# An antibody interface on a bacterial NIPSNAP domain

## The sequences and the site

The target is a NIPSNAP domain-containing protein from Bacteria, and the sequence used here may be only one domain of it. The binder is an antibody Fv, a heavy and a light variable domain, with residues numbered sequentially along each chain.

Target sequence: MITVVRTFDVQHGKLQEAIAWATKMAAYQKETGSPSQPSVVRNINGAIDQLYYVVNWESLAIWEEWIKKGRQDPQLQQLLAERDTVFVAETVNLYETVG

Starting design, heavy and light chains: VH: EVQLVESGGVLVKPGGSLKLSCAASGFKFEKFNMSWVRQTPEKRLEWVATIGSDGGRTYYTDDVKGRFTVSRDNARNNLFLQMSHLRSEDTGIYYCSRLSLTQGFEFWGRGTTLTVSS VL: DIQMTQSPTSLSVSVGETVTITCRISENIDDYLAWYQQKEGKSPQLLVYAADFLGDGVPSRFSGSGSGTQYSLKINSLQSEDFGNYYCQHYVSRPWTFGGGTKVEIK

Predicted structure:
Amino acid sequence: MITVVRTFDVQHGKLQEAIAWATKMAAYQKETGSPSQPSVVRNINGAIDQLYYVVNWESLAIWEEWIKKGRQDPQLQQLLAERDTVFVAETVNLYETVG
Amino acid sequence: EVQLVESGGVLVKPGGSLKLSCAASGFKFEKFNMSWVRQTPEKRLEWVATIGSDGGRTYYTDDVKGRFTVSRDNARNNLFLQMSHLRSEDTGIYYCSRLSLTQGFEFWGRGTTLTVSS
Amino acid sequence: DIQMTQSPTSLSVSVGETVTITCRISENIDDYLAWYQQKEGKSPQLLVYAADFLGDGVPSRFSGSGSGTQYSLKINSLQSEDFGNYYCQHYVSRPWTFGGGTKVEIK
Repeated sequence: MITVVRTFDVQHGKLQEAIAWATKMAAYQKETGSPSQPSVVRNINGAIDQLYYVVNWESLAIWEEWIKKGRQDPQLQQLLAERDTVFVAETVNLYETVG
Repeated sequence: EVQLVESGGVLVKPGGSLKLSCAASGFKFEKFNMSWVRQTPEKRLEWVATIGSDGGRTYYTDDVKGRFTVSRDNARNNLFLQMSHLRSEDTGIYYCSRLSLTQGFEFWGRGTTLTVSS
Repeated sequence: DIQMTQSPTSLSVSVGETVTITCRISENIDDYLAWYQQKEGKSPQLLVYAADFLGDGVPSRFSGSGSGTQYSLKINSLQSEDFGNYYCQHYVSRPWTFGGGTKVEIK
């Protein structure tokens, strides 16, 4: 199992807009039949405003197929473009389940 | 039309200080993240610094941390890079760029040349 | 840091030929990969973003492809204005790094 964690650095004062965006992204993923469902969480302990978009995938291949499929969808591309007004940076980490 | 015009690059001795400027036009500057990217004499490209649209968050490549400060004036549509303790390896062409999480460095200025030499 | 290995380092080609440039990356970058063109004496210009999307105004003879740790830029029927340097770049995590460049020059 592969866990993909997208960590977003939120623009100062934009946390509610960031949560709204991530909620729209999660709804998009659900509505388009994703084999995996996202969790949207934020750091509440000692960190700057960061938002985490967490998805567990059965395999790397399934995740890569989802990414490729979404790249053909203009609706997704428009939603992704909205990130620039809300976030300064994104970091993507891929984790493999080992236990 | 997006335009980015850098200025302030000159010859400076090692250990010196310099402030680069970038004048932006053709877009709502205050809505966008901005970056500095440099090109070495060997033609390698290196990300230098990024600043969030409101100026509240800044990021630096490790090589320049503690020596360079990126800032912006949204009222005047200017991006700045304050440099100190300059080294010969800081020599290069400095570009300002509009940064997008989707498109990367989507627009580049014309560049300004910094030479750090005795 | 994510290492980016661009190949070939240089190409000598004629107008009308098809060119392929490859970028190998040390880690999976989630298709956060861009290609830039830099003509002699000019600044870089975005050609491709997100692995296979063309930047605004970029001719359709350019195309990007790949996934995971290997990506390619293809120039179909190369034109005289296409000579110059090409760079890949990832923007998945800081520090954002560039490939070493590929010089495409006239044969």

The site combines strand and helix. Arg6, Asp9 and Val10 lie in one strand and Val88 to Leu94 in another, with Gln11 and His12 in a loop beside them. Helices supply Trp63, Glu64, Ile67, Arg71, Leu80, Arg83 and Asp84. The surface is therefore mixed: arginines and acids that can pair with opposite charges, polar groups that can hydrogen-bond, and nonpolar patches between them.

In the starting model, the heavy chain covers Asp9, Val10, Gln11, Val88 and the Arg83–Asp84 region. The light chain covers Arg6, Trp63, Arg71 and the strand from Glu90 to Leu94. The complex structures, and the judgements of binding drawn from them, are all computed; nothing here has been measured. Each trial is compared with the template, the best design so far, and a change is carried forward only if it replaces that template.

## The light chain near Arg71 and Arg6

Trial 1 makes the change D52F in CDR-L2 of the light chain. In the template, Asp52 forms a salt bridge with the target's Arg71. The change is predicted to leave binding about the same, and the template stands. Phe52 loses the salt bridge but lies against Arg71 instead. A plausible reading is that contact between the aromatic ring and the arginine roughly repays the lost charge pairing.

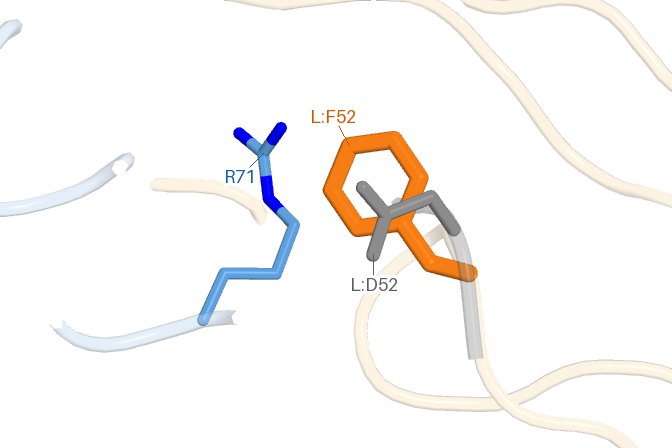
Light-chain D52F with the target's Arg71, showing the old side chain in gray, the new one in orange and the target residue in blue. Only one of the repeated predictions is pictured each time, with dashes for its possible hydrogen bonds; some don't hold up in repeat predictions, and the text doesn't count them.

Trial 2 turns to CDR-L1 with light-chain D30Y. Asp30 pairs with the target's Arg6 through a salt bridge and also touches Trp63. This change is predicted to impair binding, so Asp30 stays. Tyr30 keeps the contact with Trp63 and adds one with Leu94, but it has no negative charge to offer Arg6. Nearby, light-chain Asn28 loses its contacts with Trp63 and Glu64, and light-chain Tyr32 loses a hydrogen bond to Arg83. The missing charge pair is probably part of the cost.

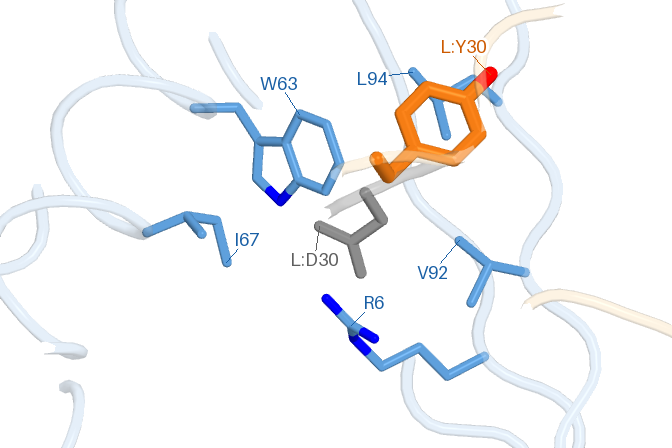
Light-chain D30Y with the target's Arg6, Trp63, Ile67, Val92 and Leu94.

## The heavy chain near Asp84 and Gln11

Trial 3 makes the change S100D in CDR-H3 of the heavy chain. Ser100 hydrogen-bonds to the target's Asp84. The substitution is predicted to impair binding and is not kept. Asp100 places a second negative charge close to Asp84, and the hydrogen bond disappears. Repulsion between the like charges is the likely reason, though contacts from heavy-chain Ser53 and Thr102 and light-chain Asn28 are lost as well.

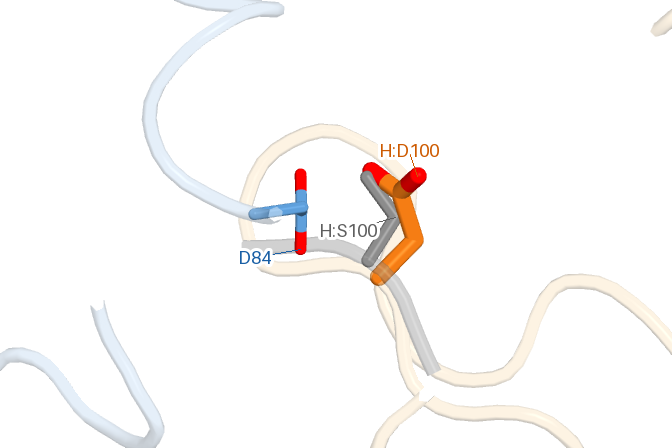
Heavy-chain S100D with the target's Asp84.

Trial 4 introduces G52E in CDR-H2 of the heavy chain. Gly52 has no side chain and makes only slight contact with the target's Gln11 and Val88. The change is predicted to impair binding strongly, and glycine is retained. Glu52 does gain contacts: it rests on Gln11 and Val88, and its side chain hydrogen-bonds to the backbone of His12. However, the backbone hydrogen bond from neighbouring Ser53 to Gln11 is lost, and Arg57 gives up contacts with Asp9 and Asp49. The added bulk probably disturbs a closely fitted loop.

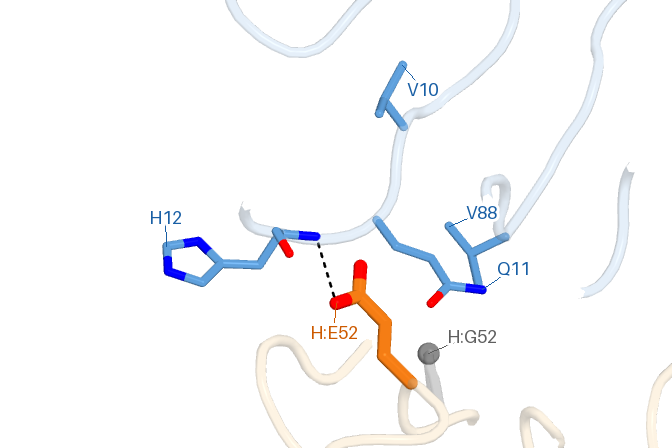
Heavy-chain G52E with the target's Val10, Gln11, His12 and Val88.

Trial 5 returns to heavy-chain position 100 with S100Q, again replacing the serine that hydrogen-bonds to Asp84. It too is predicted to impair binding, and the template is unchanged. Gln100 is polar and uncharged, yet in the model it only rests against Asp84 without a hydrogen bond. Heavy-chain Thr102 also loses its hydrogen bonds to Arg83 and to the backbone of Leu80. The longer side chain may simply fit less well here than serine.

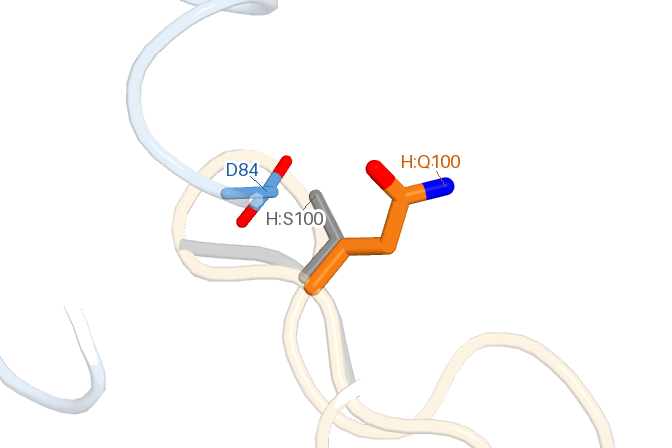
Heavy-chain S100Q with the target's Asp84.

## CDR-L1 over the helix of Ile67 and Arg71

Trial 6 makes the change D31Y in the light chain. Asp31 lies against the target's Arg71 and forms a salt bridge with it. The change is predicted to improve binding, and D31Y enters the template. Tyr31 gives up the salt bridge but now covers both Ile67 and Arg71. The larger aromatic surface, reaching a nonpolar neighbour as well as the arginine, likely outweighs the lost charge pair, especially as light-chain Asp52 can still pair with Arg71.

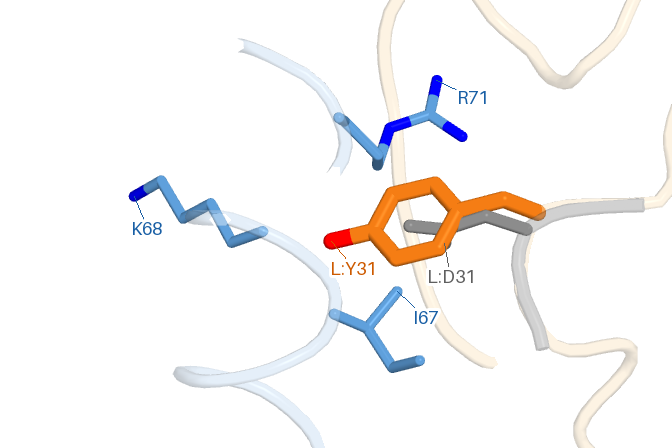
Light-chain D31Y with the target's Ile67, Lys68 and Arg71.

## CDR-H3 at Arg83 and CDR-H2 at Gln11

Trial 7 tests T102I in CDR-H3 of the heavy chain. Thr102 hydrogen-bonds to the target's Arg83. The result is predicted to impair binding, and threonine remains. Ile102 rests on Leu80 instead, while heavy-chain Leu101 loses its contact with Arg83 and Arg57 its salt bridge with Asp49. Isoleucine cannot replace the hydroxyl group's hydrogen bond, which plausibly explains part of the loss.

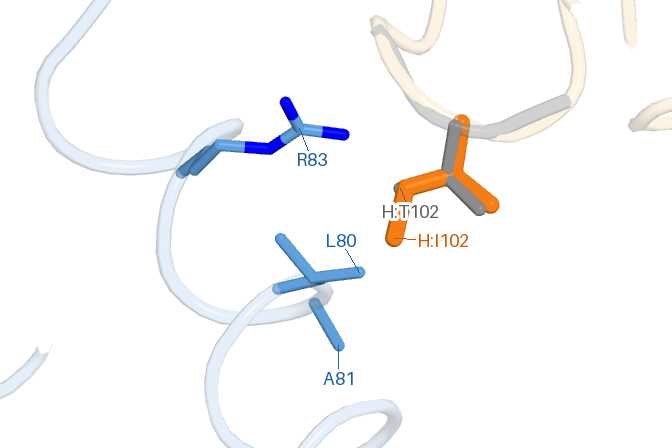
Heavy-chain T102I with the target's Leu80, Ala81 and Arg83.

Trial 8 introduces S53L in CDR-H2 of the heavy chain. Ser53 holds the target's Gln11 with two hydrogen bonds, one from its backbone and one from its side chain. The change is predicted to improve binding, and S53L joins D31Y in the template. Leu53 keeps the backbone hydrogen bond and lays its side chain against Gln11. Heavy-chain Asp54 and Arg57 both gain contact with His12, although Arg57 loses its salt bridge with Asp9. The benefit probably comes from the larger contact surface of leucine, but the mixed changes around Arg57 leave that uncertain.

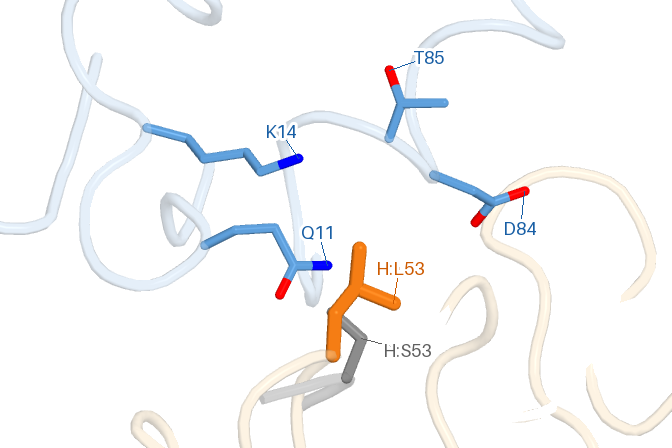
Heavy-chain S53L with the target's Gln11, Lys14, Asp84 and Thr85.

## CDR-L3 along the strand of Thr91 and Val92

Trial 9 makes the change S93N in the light chain. Ser93 lies against the target's Thr91. This change is predicted to improve binding, and the template now carries light-chain D31Y and S93N with heavy-chain S53L. Asn93 keeps the contact with Thr91, and its side chain adds a hydrogen bond to the backbone of the target's Val92. Elsewhere, heavy-chain Arg57 regains its salt bridge with Asp9, while the light chain's own Val92 loses a backbone-to-backbone hydrogen bond with the target's Val92. The longer polar side chain, able to reach the strand's backbone, is a reasonable explanation for the gain.

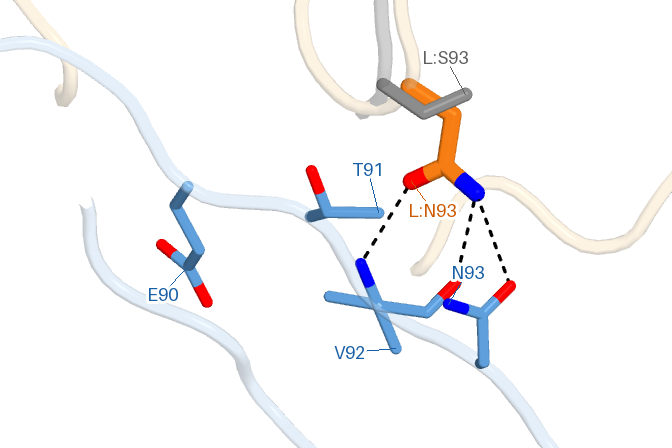
Light-chain S93N with the target's Glu90, Thr91, Val92 and Asn93.

## CDR-H1, CDR-H2 and CDR-H3 around Val88

Trial 10 makes the change N33S in CDR-H1 of the heavy chain. Asn33 hydrogen-bonds to the target's Gln11 and to the backbone of Phe87, and lies against Val88. Binding is predicted to stay about the same, so the template is kept. Ser33 retains only the hydrogen bond to Gln11, and Arg57 loses its contacts with Asp9. That retained bond may be the contact that matters most at this position, but the other losses would suggest a larger penalty than the one predicted.

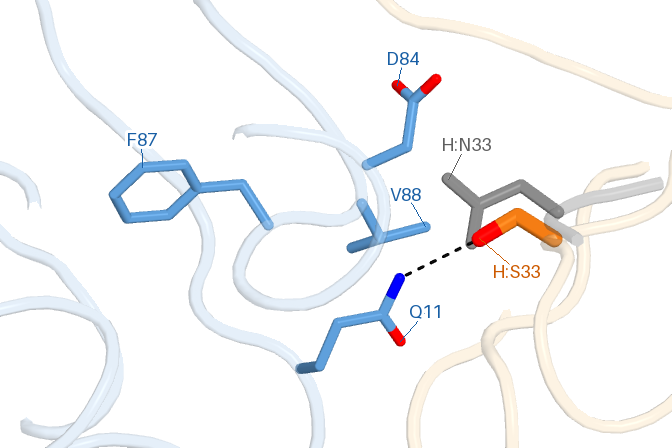
Heavy-chain N33S with the target's Gln11, Asp84, Phe87 and Val88.

Trial 11 goes back to heavy-chain position 52 with G52V, where glycine only grazes Gln11 and Val88. The substitution is predicted to impair binding strongly, and Gly52 stays. Val52 rests on Val88, a match of nonpolar groups, but Leu53 loses its backbone hydrogen bond to Gln11, and Asn33 its contacts with Phe87 and Val88. As with glutamate, the cost seems to lie in bulk that displaces the neighbours.

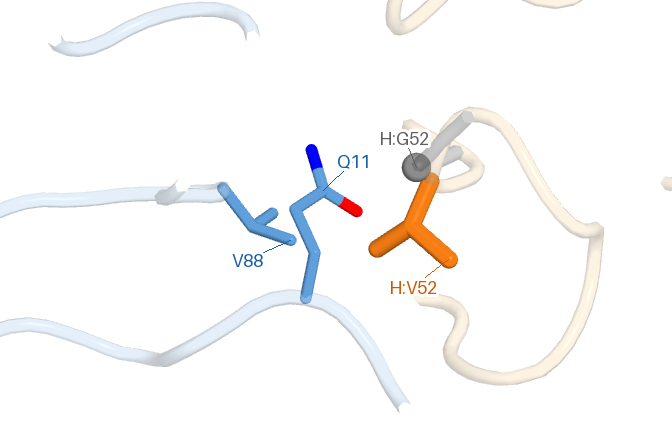
Heavy-chain G52V with the target's Gln11 and Val88.

Trial 12 removes the side chain at heavy-chain position 100 with S100G, again at the expense of serine's hydrogen bond to Asp84. It is predicted to impair binding and is set aside. Gly100 makes only faint contact with Asp84, even though heavy-chain Leu101 moves against that residue. The absence of a hydroxyl group to bond with Asp84 is the simplest explanation.

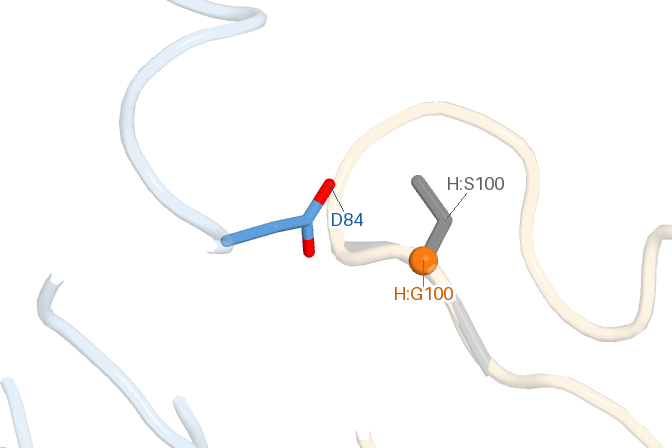
Heavy-chain S100G with the target's Asp84.

Trial 13 places threonine in CDR-H1 with heavy-chain N33T. The asparagine it replaces bonds to Gln11 and the Phe87 backbone and touches Val88. Binding is predicted to be essentially unchanged, and Asn33 remains in the template. Thr33 keeps the hydrogen bond to Gln11 and the contact with Val88, losing only the bond to Phe87. Like serine, it is a small polar residue that still serves Gln11.

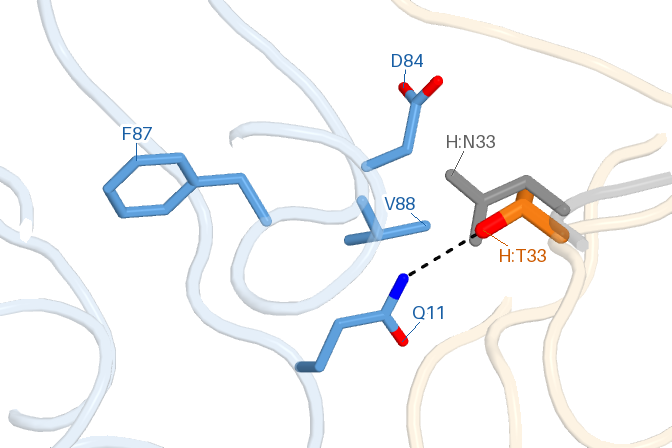
Heavy-chain N33T with the target's Gln11, Asp84, Phe87 and Val88.

Trial 14 puts a long, positively charged side chain at heavy-chain position 52 with G52R, in place of the glycine that lies lightly by Gln11 and Val88. This is predicted to impair binding strongly, and the glycine is kept. Arg52 forms a salt bridge with Asp49, hydrogen-bonds to the backbone of Val10, and touches Gln11, His12 and Val88. Yet Leu53 again loses its backbone hydrogen bond to Gln11, and Asn33 its bond to Phe87. Even favourable charge pairing does not appear to pay for the added size.

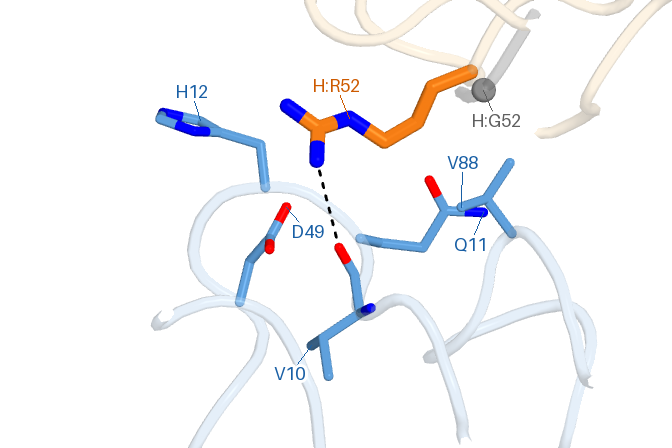
Heavy-chain G52R with the target's Val10, Gln11, His12, Asp49 and Val88.

Trial 15 moves along CDR-H2 to heavy-chain G56D. Gly56 makes only marginal contact with the target's His12. The change is predicted to make no real difference, and the template is unaltered. Asp56 rests against His12, and light-chain Val92 gains a contact with Glu90. The small added contact seems to be worth little.

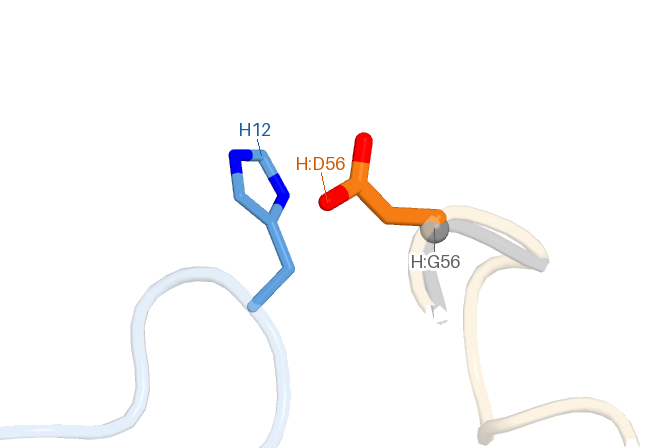
Heavy-chain G56D with the target's His12.

Trial 16 tries G56T at the same heavy-chain position, where glycine scarcely meets His12. Binding is again predicted to be about the same, with no change to the template. Thr56 touches His12, while Arg57 loses its packing against Asp9 but not its salt bridge. Gain and loss may roughly cancel.

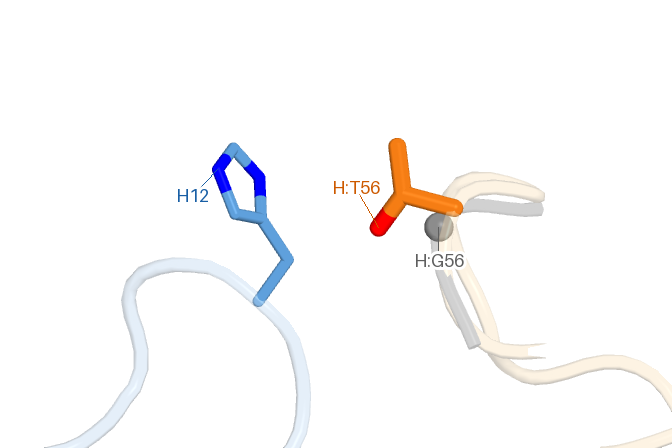
Heavy-chain G56T with the target's His12.

Trial 17 tests a smaller polar side chain at heavy-chain position 52 with G52T, where glycine sits close to Gln11 and Val88. It is predicted to impair binding, though less severely than glutamate, valine or arginine, and Gly52 is retained. Thr52 rests on Val88, but the backbone hydrogen bond from Leu53 to Gln11 and the bond from Asn33 to Phe87 are lost once more. Even this modest side chain appears too large.

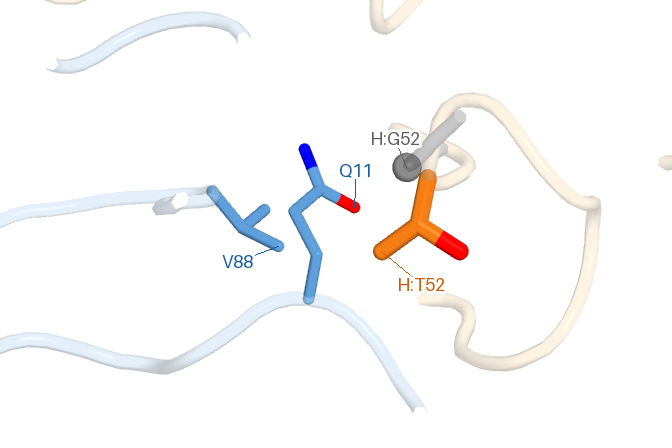
Heavy-chain G52T with the target's Gln11 and Val88.

Trial 18 places a nonpolar side chain at heavy-chain position 56 with G56I, replacing the glycine that only skims His12. Binding is predicted to remain about the same, and the change is not adopted. Ile56 lies against His12 with no other change in contacts. Together with aspartate and threonine, it suggests that this position has little influence.

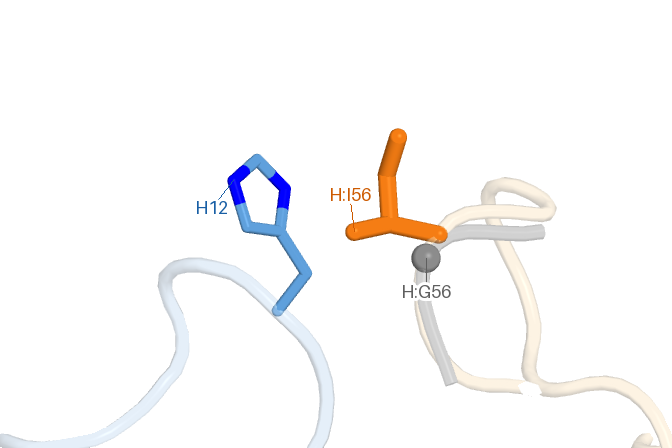
Heavy-chain G56I with the target's His12.

## The final design

The best design overall is the template set in trial 9. It carries heavy-chain S53L and light-chain D31Y and S93N, and its binding is predicted to be far better than that of the starting design.

Final design, heavy and light chains: VH: EVQLVESGGVLVKPGGSLKLSCAASGFKFEKFNMSWVRQTPEKRLEWVATIGLDGGRTYYTDDVKGRFTVSRDNARNNLFLQMSHLRSEDTGIYYCSRLSLTQGFEFWGRGTTLTVSS VL: DIQMTQSPTSLSVSVGETVTITCRISENIDYYLAWYQQKEGKSPQLLVYAADFLGDGVPSRFSGSGSGTQYSLKINSLQSEDFGNYYCQHYVNRPWTFGGGTKVEIK

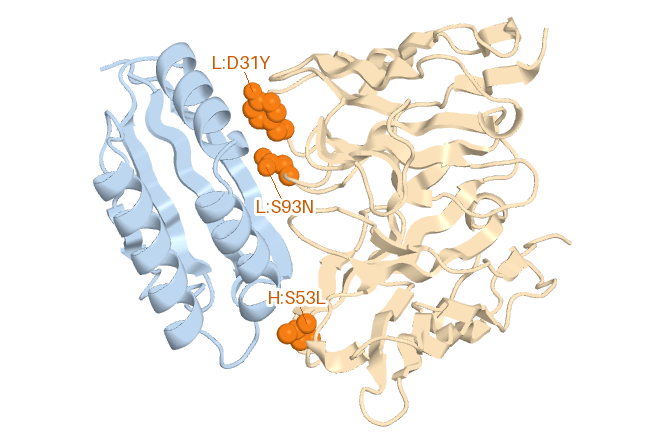
The whole final complex, with the target in pale blue, the binder in pale orange and the side chains that differ from the start as orange spheres.

## What this target wants from a binder

On the light chain, the predictions favor an acid at position 30 to pair with Arg6, and a broad aromatic at position 31 to cover Ile67 and Arg71. Position 52 is more tolerant: aspartate and phenylalanine are predicted to serve about equally well beside Arg71. At position 93, asparagine is favored over serine, probably because it reaches the backbone of the target's Val92.

On the heavy chain, serine is favored at position 100, where a hydrogen bond to Asp84 is lost with aspartate, glutamine and glycine alike. An added negative charge there is best avoided. Threonine is preferred to isoleucine at position 102, in keeping with its hydrogen bond to Arg83. Leucine is preferred to serine at position 53, though only that one replacement is tested.

The clearest warning concerns heavy-chain Gly52. Acidic, basic, nonpolar and small polar replacements are all predicted to impair binding, and each loses the backbone hydrogen bond from residue 53 to Gln11. New contacts made by the added side chain do not compensate. By contrast, position 56 accepts varied side chains without predicted benefit, and position 33 accepts small polar residues that keep the bond to Gln11.

Heavy-chain Arg57 and Tyr59 and light-chain Arg94 all engage Asp9 in the final model, and light-chain Tyr32 bonds to Arg83 and Glu90. None of these is varied, so their importance is inferred from contacts alone. Overall, the predictions favor matching the target's charges, covering Ile67 and Arg71 with an aromatic, and leaving the tight turn at Gly52 free of any side chain.